R100 stands out on this target: a long, positively charged side chain on a loop, with three acids of the starting binder, E33, E36 and D37, gathered around it. The target was a DUF3014 domain-containing protein from Cellvibrionaceae, and the sequence shown may be one domain of it. The rest of the site was greasier: the loop from K96 to F111, a second loop from Q195 to E201, and helices carrying N127, V131, A216, R219 and M220.

The binder was a 72-residue helical minibinder. Its helix 3 lay across the middle of the site, and the turn after it, G52 to D54, ran beside the second loop. Everything here, structures and binding changes alike, was computed by a model; none of it was observed in an experiment.

Target sequence: MTKNKPEPTPQVVQPEVVEPVVIPDEVEEAVSESPAPVEPRPVEEPLLPTPPSLDGSDDEALAIVESLSPQLVQWLVPEEQVRKWVLVVDMLAAGKLPQRHKPIDFPMPGFAVQALGDDEYLAAETNSQRVTVLIDAVTAIPPRTLGRYYREWLPLLEKAYGELGKEDSFRVRMNEAVARILAVEDVDEEAVLVQPHVFYEYEDKSLEQKSALDKALWRMGKDNREKLQAYLKELKFYL

Starting binder, the first current lead: RFLDKERLRKALEILASDPEFGFSEDQIEALLEFLEDIESENDIGQFAWWGGIDEEKFRKFIERLEEVLDEV

Computed backbone of the complex, before any changes:
């Protein structure tokens, strides 16, 4: 029963070869929907309006956040949101924390520790509780929707990035910032701290010499760090 | 509140010589950036929390900074 007429090998291979070349456009073409069972595209909900210029964009930015994460909007500084977030992204891509022009005004106590004796400390579990509220509010924004807004607002984001004197693309820098956060490794949650003066520092120098971003994500606690990283893994598909 | 960057740098350098505060040059630069743009009470808590700073000692630092600024 081997190679009788029923085995026209031809067919299977040919279709695949034809596909690629034909469709570099969106080839799709409306027409491209014919070859396979064509399912209707899902209806996408309309986005809130994109402002015409960077100056005066704050009301629209705050309205978007209010619609997607009402708790988060309560902590957003009312002015210069696009410029402030662009600065945050640029700093995070470099493993740094922004010290000025922050987009979020969030109430936090100072960093807390539990004494172990002998001038050694552990980070207090209460530190993560404060950040949990913030991480939950940020990650409440659906990643697909955030990605759609990101792409619509990208011309404004690029303009704000250019104001920093940067000649490369903000889209590239955003991808670098996401990758940088995703690269932060786990830390032993019981890593010992010391306090030689005002700052708490890791006793283990291999931890202490890491960037400010690494240490900030470690201070958030494992659950918050992992939640943020999982969110960004999903978000990156829409950027 | 902390508008004159030259006076602020002088004050930070004076405090850095105090063993209780002992700031490195990098920490002085970070503090300068932070102090130049304080807009609310929450900015202090955010800096202290994200930076891993003891709250009571940081508040003492702010009080001492204000005192030194009045003298420089």
């Amino acid at each position: 029963m081997t190679k009788n007429k029923p085995e026209p090998t031809p067919q299977v291979v040919q279709p695949e070869v034809v596909e690629p070349v034909v469709i570099p456009d969106e080839v799709e073409e409306a027409v491209s929907e014919s070859p396979a069972p064509v399912e209707p595209r899902p209806v996408e909900e309309p986005l809130l309006p994109t402002p015409p210029s960077l100056d005066g964009s704050d009301d629209e930015a705050l309205a978007i956040v209010e619609s997607l994460s009402p708790q988060l909007v309560q902590w957003l500084v009312p002015e210069e949101q696009v410029r402030k977030w662009v600065l945050v992204v640029d700093m995070l891509a470099a493993g740094k924390l922004p010290q000025r022009h922050k987009p979020i005004d969030f109430p936090m106590p100072g960093f807390a520790v539990q004494a172990l004796g002998d001038d050694e400390y552990l980070a207090a579990e209460t530190n993560s509780q404060r950040v949990t509220v913030l991480i939950d509010a940020v990650t409440a924004i659906p990643p697909r929707t955030l990605g759609r807004y990101y792409r619509e607002w990208l011309p404004l984001l690029e303009k704000a990035y250019g104001e920093l004197g940067k000649e490369d693309s903000f889209r590239v820098r955003m991808n670098e910032a996401v990758a940088r956060i995703l690269a932060v490794e786990d830390v032993d949650e019981e890593a010992v701290l010391v306090q030689p003066h005002v700052f708490y520092e890791y006793e283990d120098k291999s931890l202490e010499q890491k960037s400010a971003l690494d240490k900030a994500l470690w201070r958030m606690g494992k659950d918050n760090r992992e939640k943020l990283q999982a969110y960004l893994k999903e978000l990156k598909f829409y950027l | 509140r902390f508008l004159d960057k030259e006076r602020l740098r002088k004050a930070l350098e004076i405090l850095a010589s105090d063993p209780e505060f002992g700031f490195s040059e990098d920490q002085i630069e970070a503090l300068l950036e932070f102090l130049e743009d304080i807009e609310s009470e929450n900015d202090i808590g955010q800096f202290a929390w994200w930076g891993g700073i003891d709250e009571e000692k940081f508040r003492k630092f702010i009080e001492r900074l204000e005192e030194v600024l009045d003298e420089v």

**Mutant 1: Q46->I**

On helix 3, Q46 hydrogen-bonded to the backbones of I104 and F106 and packed against F106 and M108. Isoleucine replaced it. The swap was likely a setback, by the model's ranking, and the current lead stayed. I46 rested on K102 and M108 without those hydrogen bonds. Nearby, the binder's W50 lost M108 and M220, and that wider disturbance may be part of the cost.

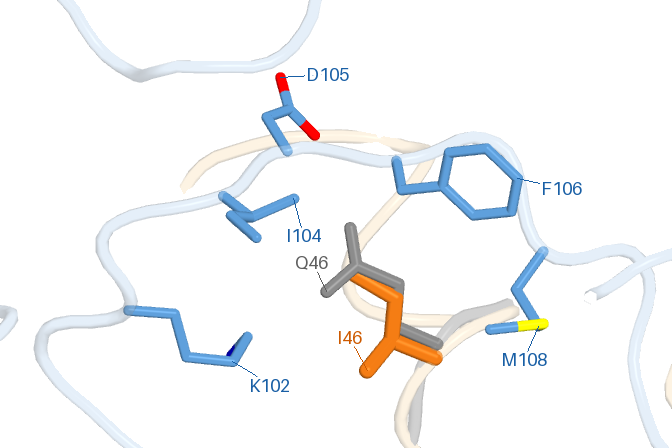
Q46->I close-up, with the old side chain in gray, the new one in orange and target residues K102, I104, D105, F106 and M108 in blue. Here and below, any dashes link polar atoms that lie close in one sampled model; a bond that most other predictions lack is treated as absent in the text.

**Mutant 2: G45->L/F47->L**

These neighbors also sat on helix 3. G45 only grazed M108 and P109, while F47 packed on Q99. Both became leucine. Benchmarked against the current lead, the double mutant ranked much lower for predicted binding and was dropped. The model could not place either leucine with confidence. Swapping F47 gave up an aromatic ring, which may have mattered, but the pair can't be separated.

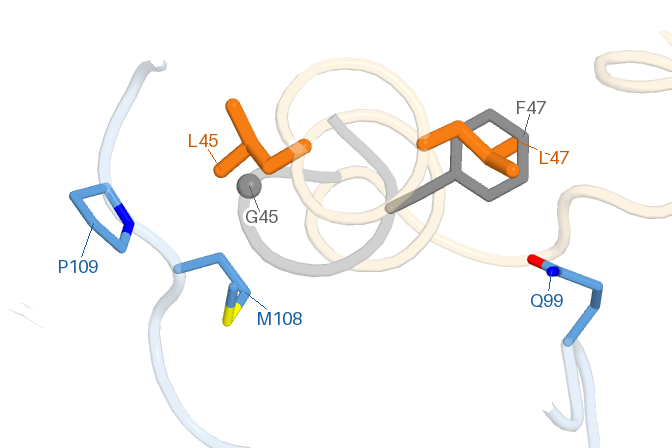
G45->L/F47->L close-up, with target residues Q99, M108 and P109.

**Mutant 3: F34->Y/E39->K**

F34, on helix 2, made only slight contact with Q99, and E39, in the loop after it, had no lasting contact with the target. The double mutant showed poorer predicted binding, so the lead held. Y34 still just brushed Q99, and K39 still touched nothing steadily. The contacts don't explain the drop.

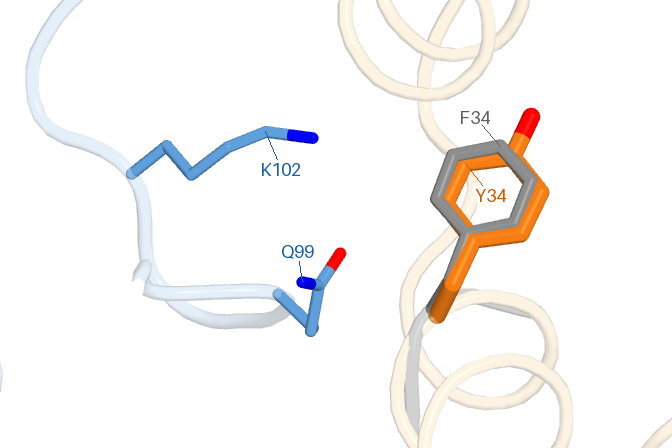
F34->Y close-up, with target residues Q99 and K102.

**Mutant 4: I53->F**

I53, in the turn after helix 3, packed on F199 and paired backbone to backbone with F111. With phenylalanine there, contact with the target should weaken, according to the model, and the swap was not kept. F53 did pack on both V198 and F199, but the pairing with F111 was gone, and W49 lost M220. Phenylalanine's extra bulk may have pushed the turn out of place.

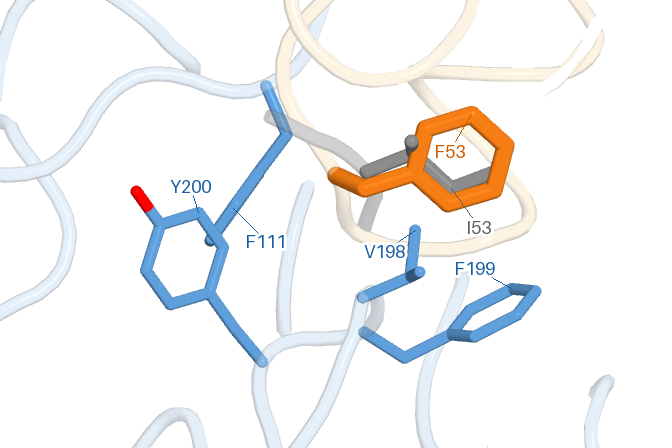
I53->F close-up, with target residues F111, V198, F199 and Y200.

**Mutant 5: W50->K**

W50, on helix 3, packed on M108, A216 and M220, while its backbone hydrogen-bonded to R219. Lysine took its place. The swap seemed to diminish predicted affinity by a wide margin, and the lead stood. K50 had no reliable position in the model. A likely reason is that a charged chain is a poor substitute for a broad aromatic ring among methionines, with the positive R219 close by.

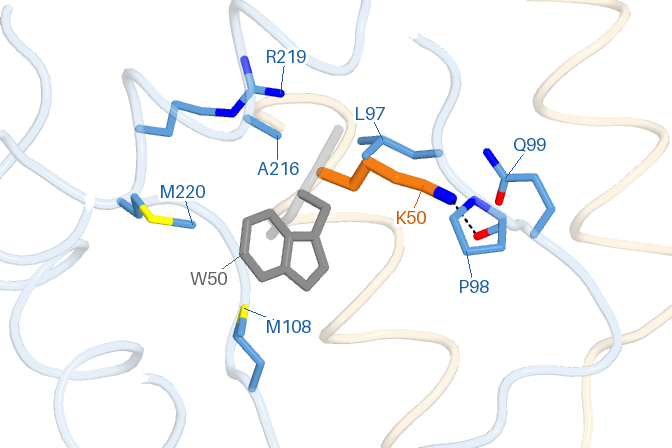
W50->K close-up, with target residues L97, P98, Q99, M108, A216, R219 and M220.

**Mutant 6: G45->E/V72->L**

Back to G45, still just grazing M108 and P109, now paired with V72 at the binder's far end, which had no steady contact. Modelled in complex with the target, this double mutant was seemingly a stronger binder, and it became the current lead. E45 packed on M108 and P109 and hydrogen-bonded to the backbone of M108. L72 still touched nothing steadily, so the new contacts at E45 are the likelier source of the gain, though the pair was never split.

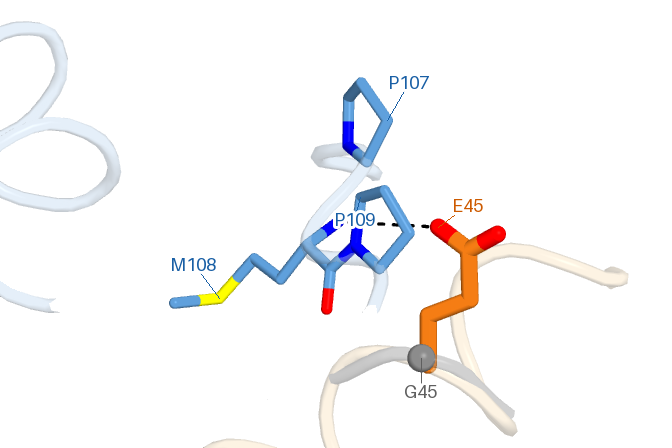
G45->E close-up, with target residues P107, M108 and P109.

**Mutant 7: F23->Y/E36->D**

F23, in the loop before helix 2, packed on V198 and F199. E36, on helix 2, held a salt bridge with R100. The double mutant was likely a serious setback in the model's ranking, and the lead stayed. D36 kept the salt bridge, but Y23 packed on H197 and V198 and no longer on F199. Tyrosine's added hydroxyl may suit this greasy contact less well, though the shorter acid can't be cleared.

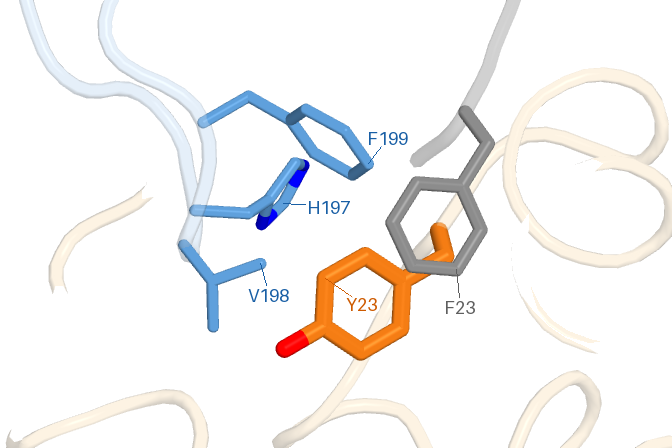
F23->Y close-up, with target residues H197, V198 and F199.

**Mutant 8: N42->W**

N42, at the start of helix 3, hydrogen-bonded to D105 and packed on D105, F106 and P107. Tryptophan replaced it. Benchmarked against the current lead, the mutant ranked far lower for predicted binding, and N42 remained. The model found no dependable placement for W42. Tryptophan is much larger than asparagine, so it probably did not fit here.

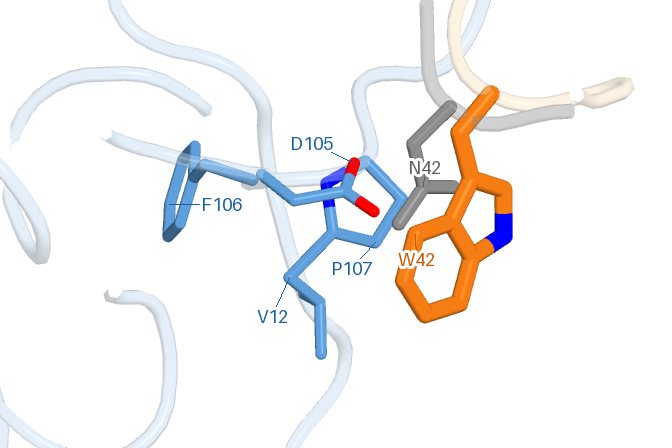
N42->W close-up, with target residues V12, D105, F106 and P107.

**Mutant 9: F47->S/G52->Y**

F47 packed on Q99, and G52, in the turn after helix 3, paired backbone to backbone with Y200. Here they became serine and tyrosine. The mutant showed much poorer predicted binding and was set aside. Neither new side chain had a trustworthy position. Serine gives up the ring and tyrosine adds bulk where there was none; either could be to blame.

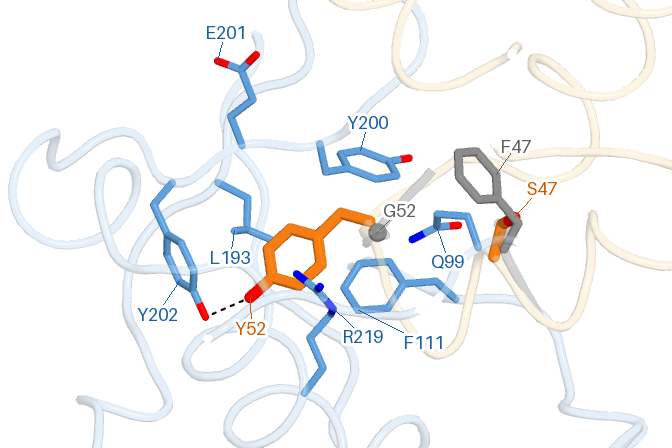
F47->S/G52->Y close-up, with target residues Q99, F111, L193, Y200, E201, Y202 and R219.

**Mutant 10: W49->F/G51->N**

W49 packed on M108, F111, N127, V131 and R219 from the middle of helix 3. G51, near the helix end, hydrogen-bonded to R219 through its backbone. With both swaps, contact with the target should strengthen, the model suggested, and this mutant took over as the current lead. F49 kept all of W49's packing partners and added G110, while N51 hydrogen-bonded to Q99. The smaller ring may simply fit better, but the two swaps share the credit.

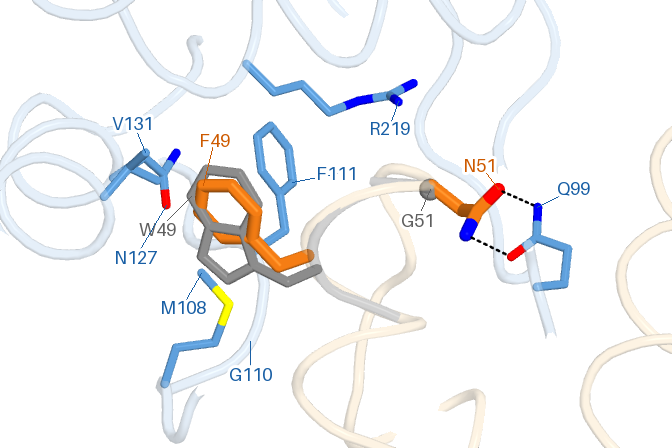
W49->F/G51->N close-up, with target residues Q99, M108, G110, F111, N127, V131 and R219.

**Mutant 11: E36->V/G52->Q**

E36 still held its salt bridge with R100, and G52 its backbone pairing with Y200. The double mutant seemed to diminish predicted affinity, and the lead was unchanged. V36 packed on R100 without the salt bridge. Q52 kept the pairing and added contacts with F111, Y200 and R219. Those extras evidently did not pay for what was lost, perhaps because F49 let go of F111 and Q46 of M108.

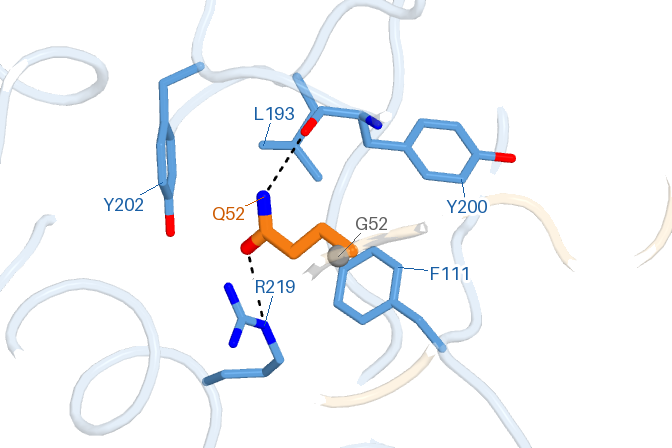
G52->Q close-up, with target residues F111, L193, Y200, Y202 and R219.

**Mutant 12: D54->Y**

D54 hydrogen-bonded to Q195 and Y200, packed on both, and paired with V198 through its backbone. Tyrosine went in. In its modelled complex, the mutant was seemingly a weaker binder, so D54 stayed. Y54 kept the packing and the backbone pairing but lost the hydrogen bonds to Q195 and Y200, a plausible cost of removing a small acid.

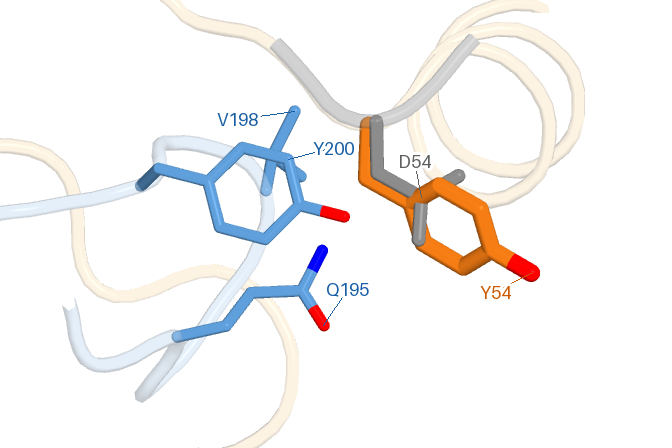
D54->Y close-up, with target residues Q195, V198 and Y200.

**Mutant 13: I53->T**

I53 was packing on V198 and F199 in the current lead. Threonine was likely a wash, by the model's estimate, and the lead carried on. T53 kept both packing partners, hydrogen-bonded to the backbone of V198 and paired with F111. Meanwhile D54 lost its hydrogen bond to Q195 and its pairing with V198, so gains and losses may have cancelled.

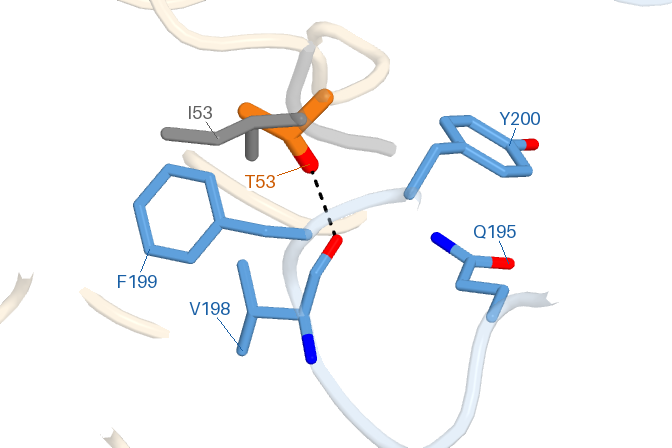
I53->T close-up, with target residues Q195, V198, F199 and Y200.

**Mutant 14: G22->V**

G22, in the loop before helix 2, made only passing contact with H197. Benchmarked against the current lead, the valine mutant ranked higher for predicted binding and became the new lead. V22 touched H197 no more than glycine had, so direct contact doesn't explain the gain. Valine is less flexible than glycine and may steady the loop.

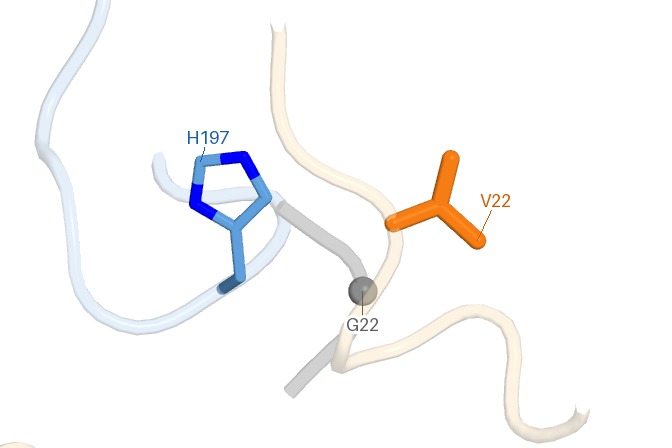
G22->V close-up, with target residue H197.

**Mutant 15: S17->Q/E36->L**

S17, on helix 1, had no steady contact. E36 packed on R100 and formed its salt bridge. The double mutant showed essentially unchanged predicted binding, and the lead stayed. L36 hardly met R100, and Q17 met nothing steadily. Elsewhere, the binder's D43 gained a salt bridge with K102, which may have offset the lost one.

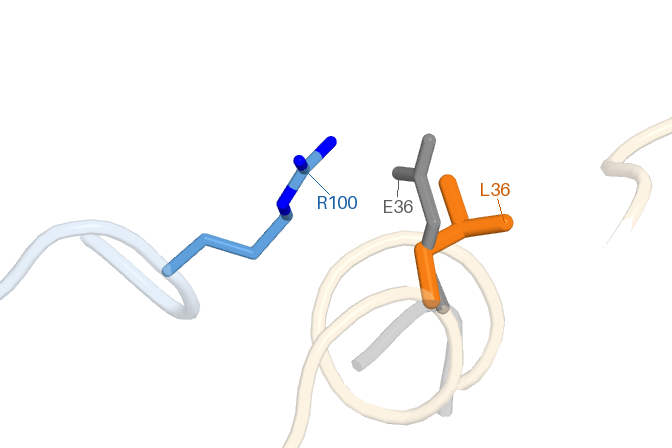
E36->L close-up, with target residue R100.

**Mutant 16: Q46->V**

In this lead, Q46 hydrogen-bonded to K102, D105 and the backbone of F106, and packed on F106 and M108. Valine replaced it. The swap seemed to leave predicted affinity intact, and the lead was kept. V46 packed on M108 alone. Hydrogen bonds that compete with water can add little, which may be why losing these cost nothing visible.

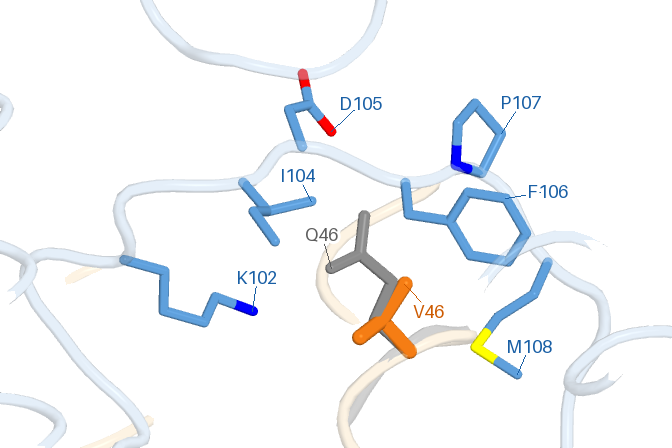
Q46->V close-up, with target residues K102, I104, D105, F106, P107 and M108.

**Mutant 17: F49->H/G52->E**

F49 packed on M108, G110, N127, R130 and V131, and G52 paired with Y200. With histidine and glutamate there, contact with the target should weaken, the model indicated, and the lead survived. H49 hydrogen-bonded to the backbone of M108 but lost its packing on N127 and V131. E52 gained a salt bridge with R219. That new charge pair did not rescue the mutant, perhaps because histidine is more polar than phenylalanine.

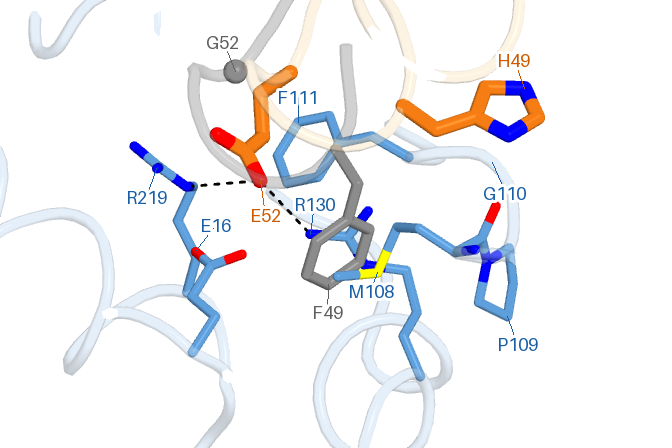
F49->H/G52->E close-up, with target residues E16, M108, P109, G110, F111, R130 and R219.

**Where it ended**

The best design overall was the G22->V mutant, which also carried G45->E/V72->L and W49->F/G51->N. Its predicted binding ranked far above the starting binder's.

Final binder: RFLDKERLRKALEILASDPEFVFSEDQIEALLEFLEDIESENDIEQFAFWNGIDEEKFRKFIERLEEVLDEL

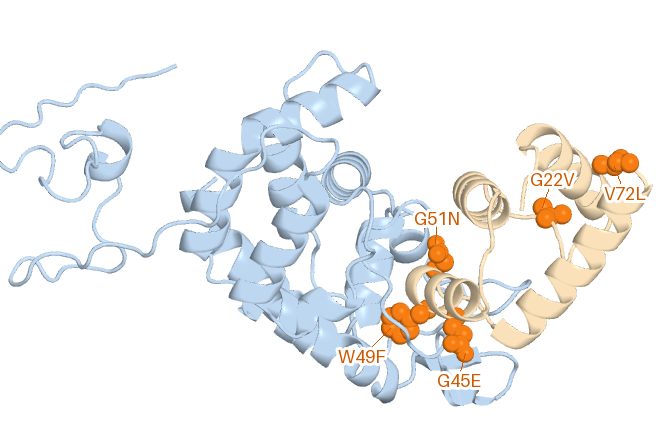
The whole final complex, with the target in pale blue, the binder in pale orange and the side chains that differ from the start as orange spheres.

**What this target wants**

The predictions favor a greasy, aromatic helix 3. Position 50 wants its tryptophan against M108, A216 and M220, and lysine there was costly. Position 49 seems to suit phenylalanine, and position 47 probably wants to stay aromatic, though both were only tested in pairs. Glutamate at 45 looks useful beside M108 and P109. Position 42 wants something small and polar near D105, not tryptophan. Position 46 is looser: valine passed, isoleucine did not.

In the turn, 53 accepts isoleucine or threonine but not bulkier phenylalanine, and 54 favors aspartate facing Q195 and Y200. Glycine at 52 is the safer choice, since every larger residue there came with a loss, always alongside another swap. Phenylalanine at 23 suits V198 and F199, with similar doubt. Valine at 22 helped without new contacts of its own.

Acids suit R100, yet the salt bridge from 36 looks neither sufficient nor strictly required. Above all, avoid trading snug packing for bulk or charge: added contacts alone did not guarantee better predicted binding.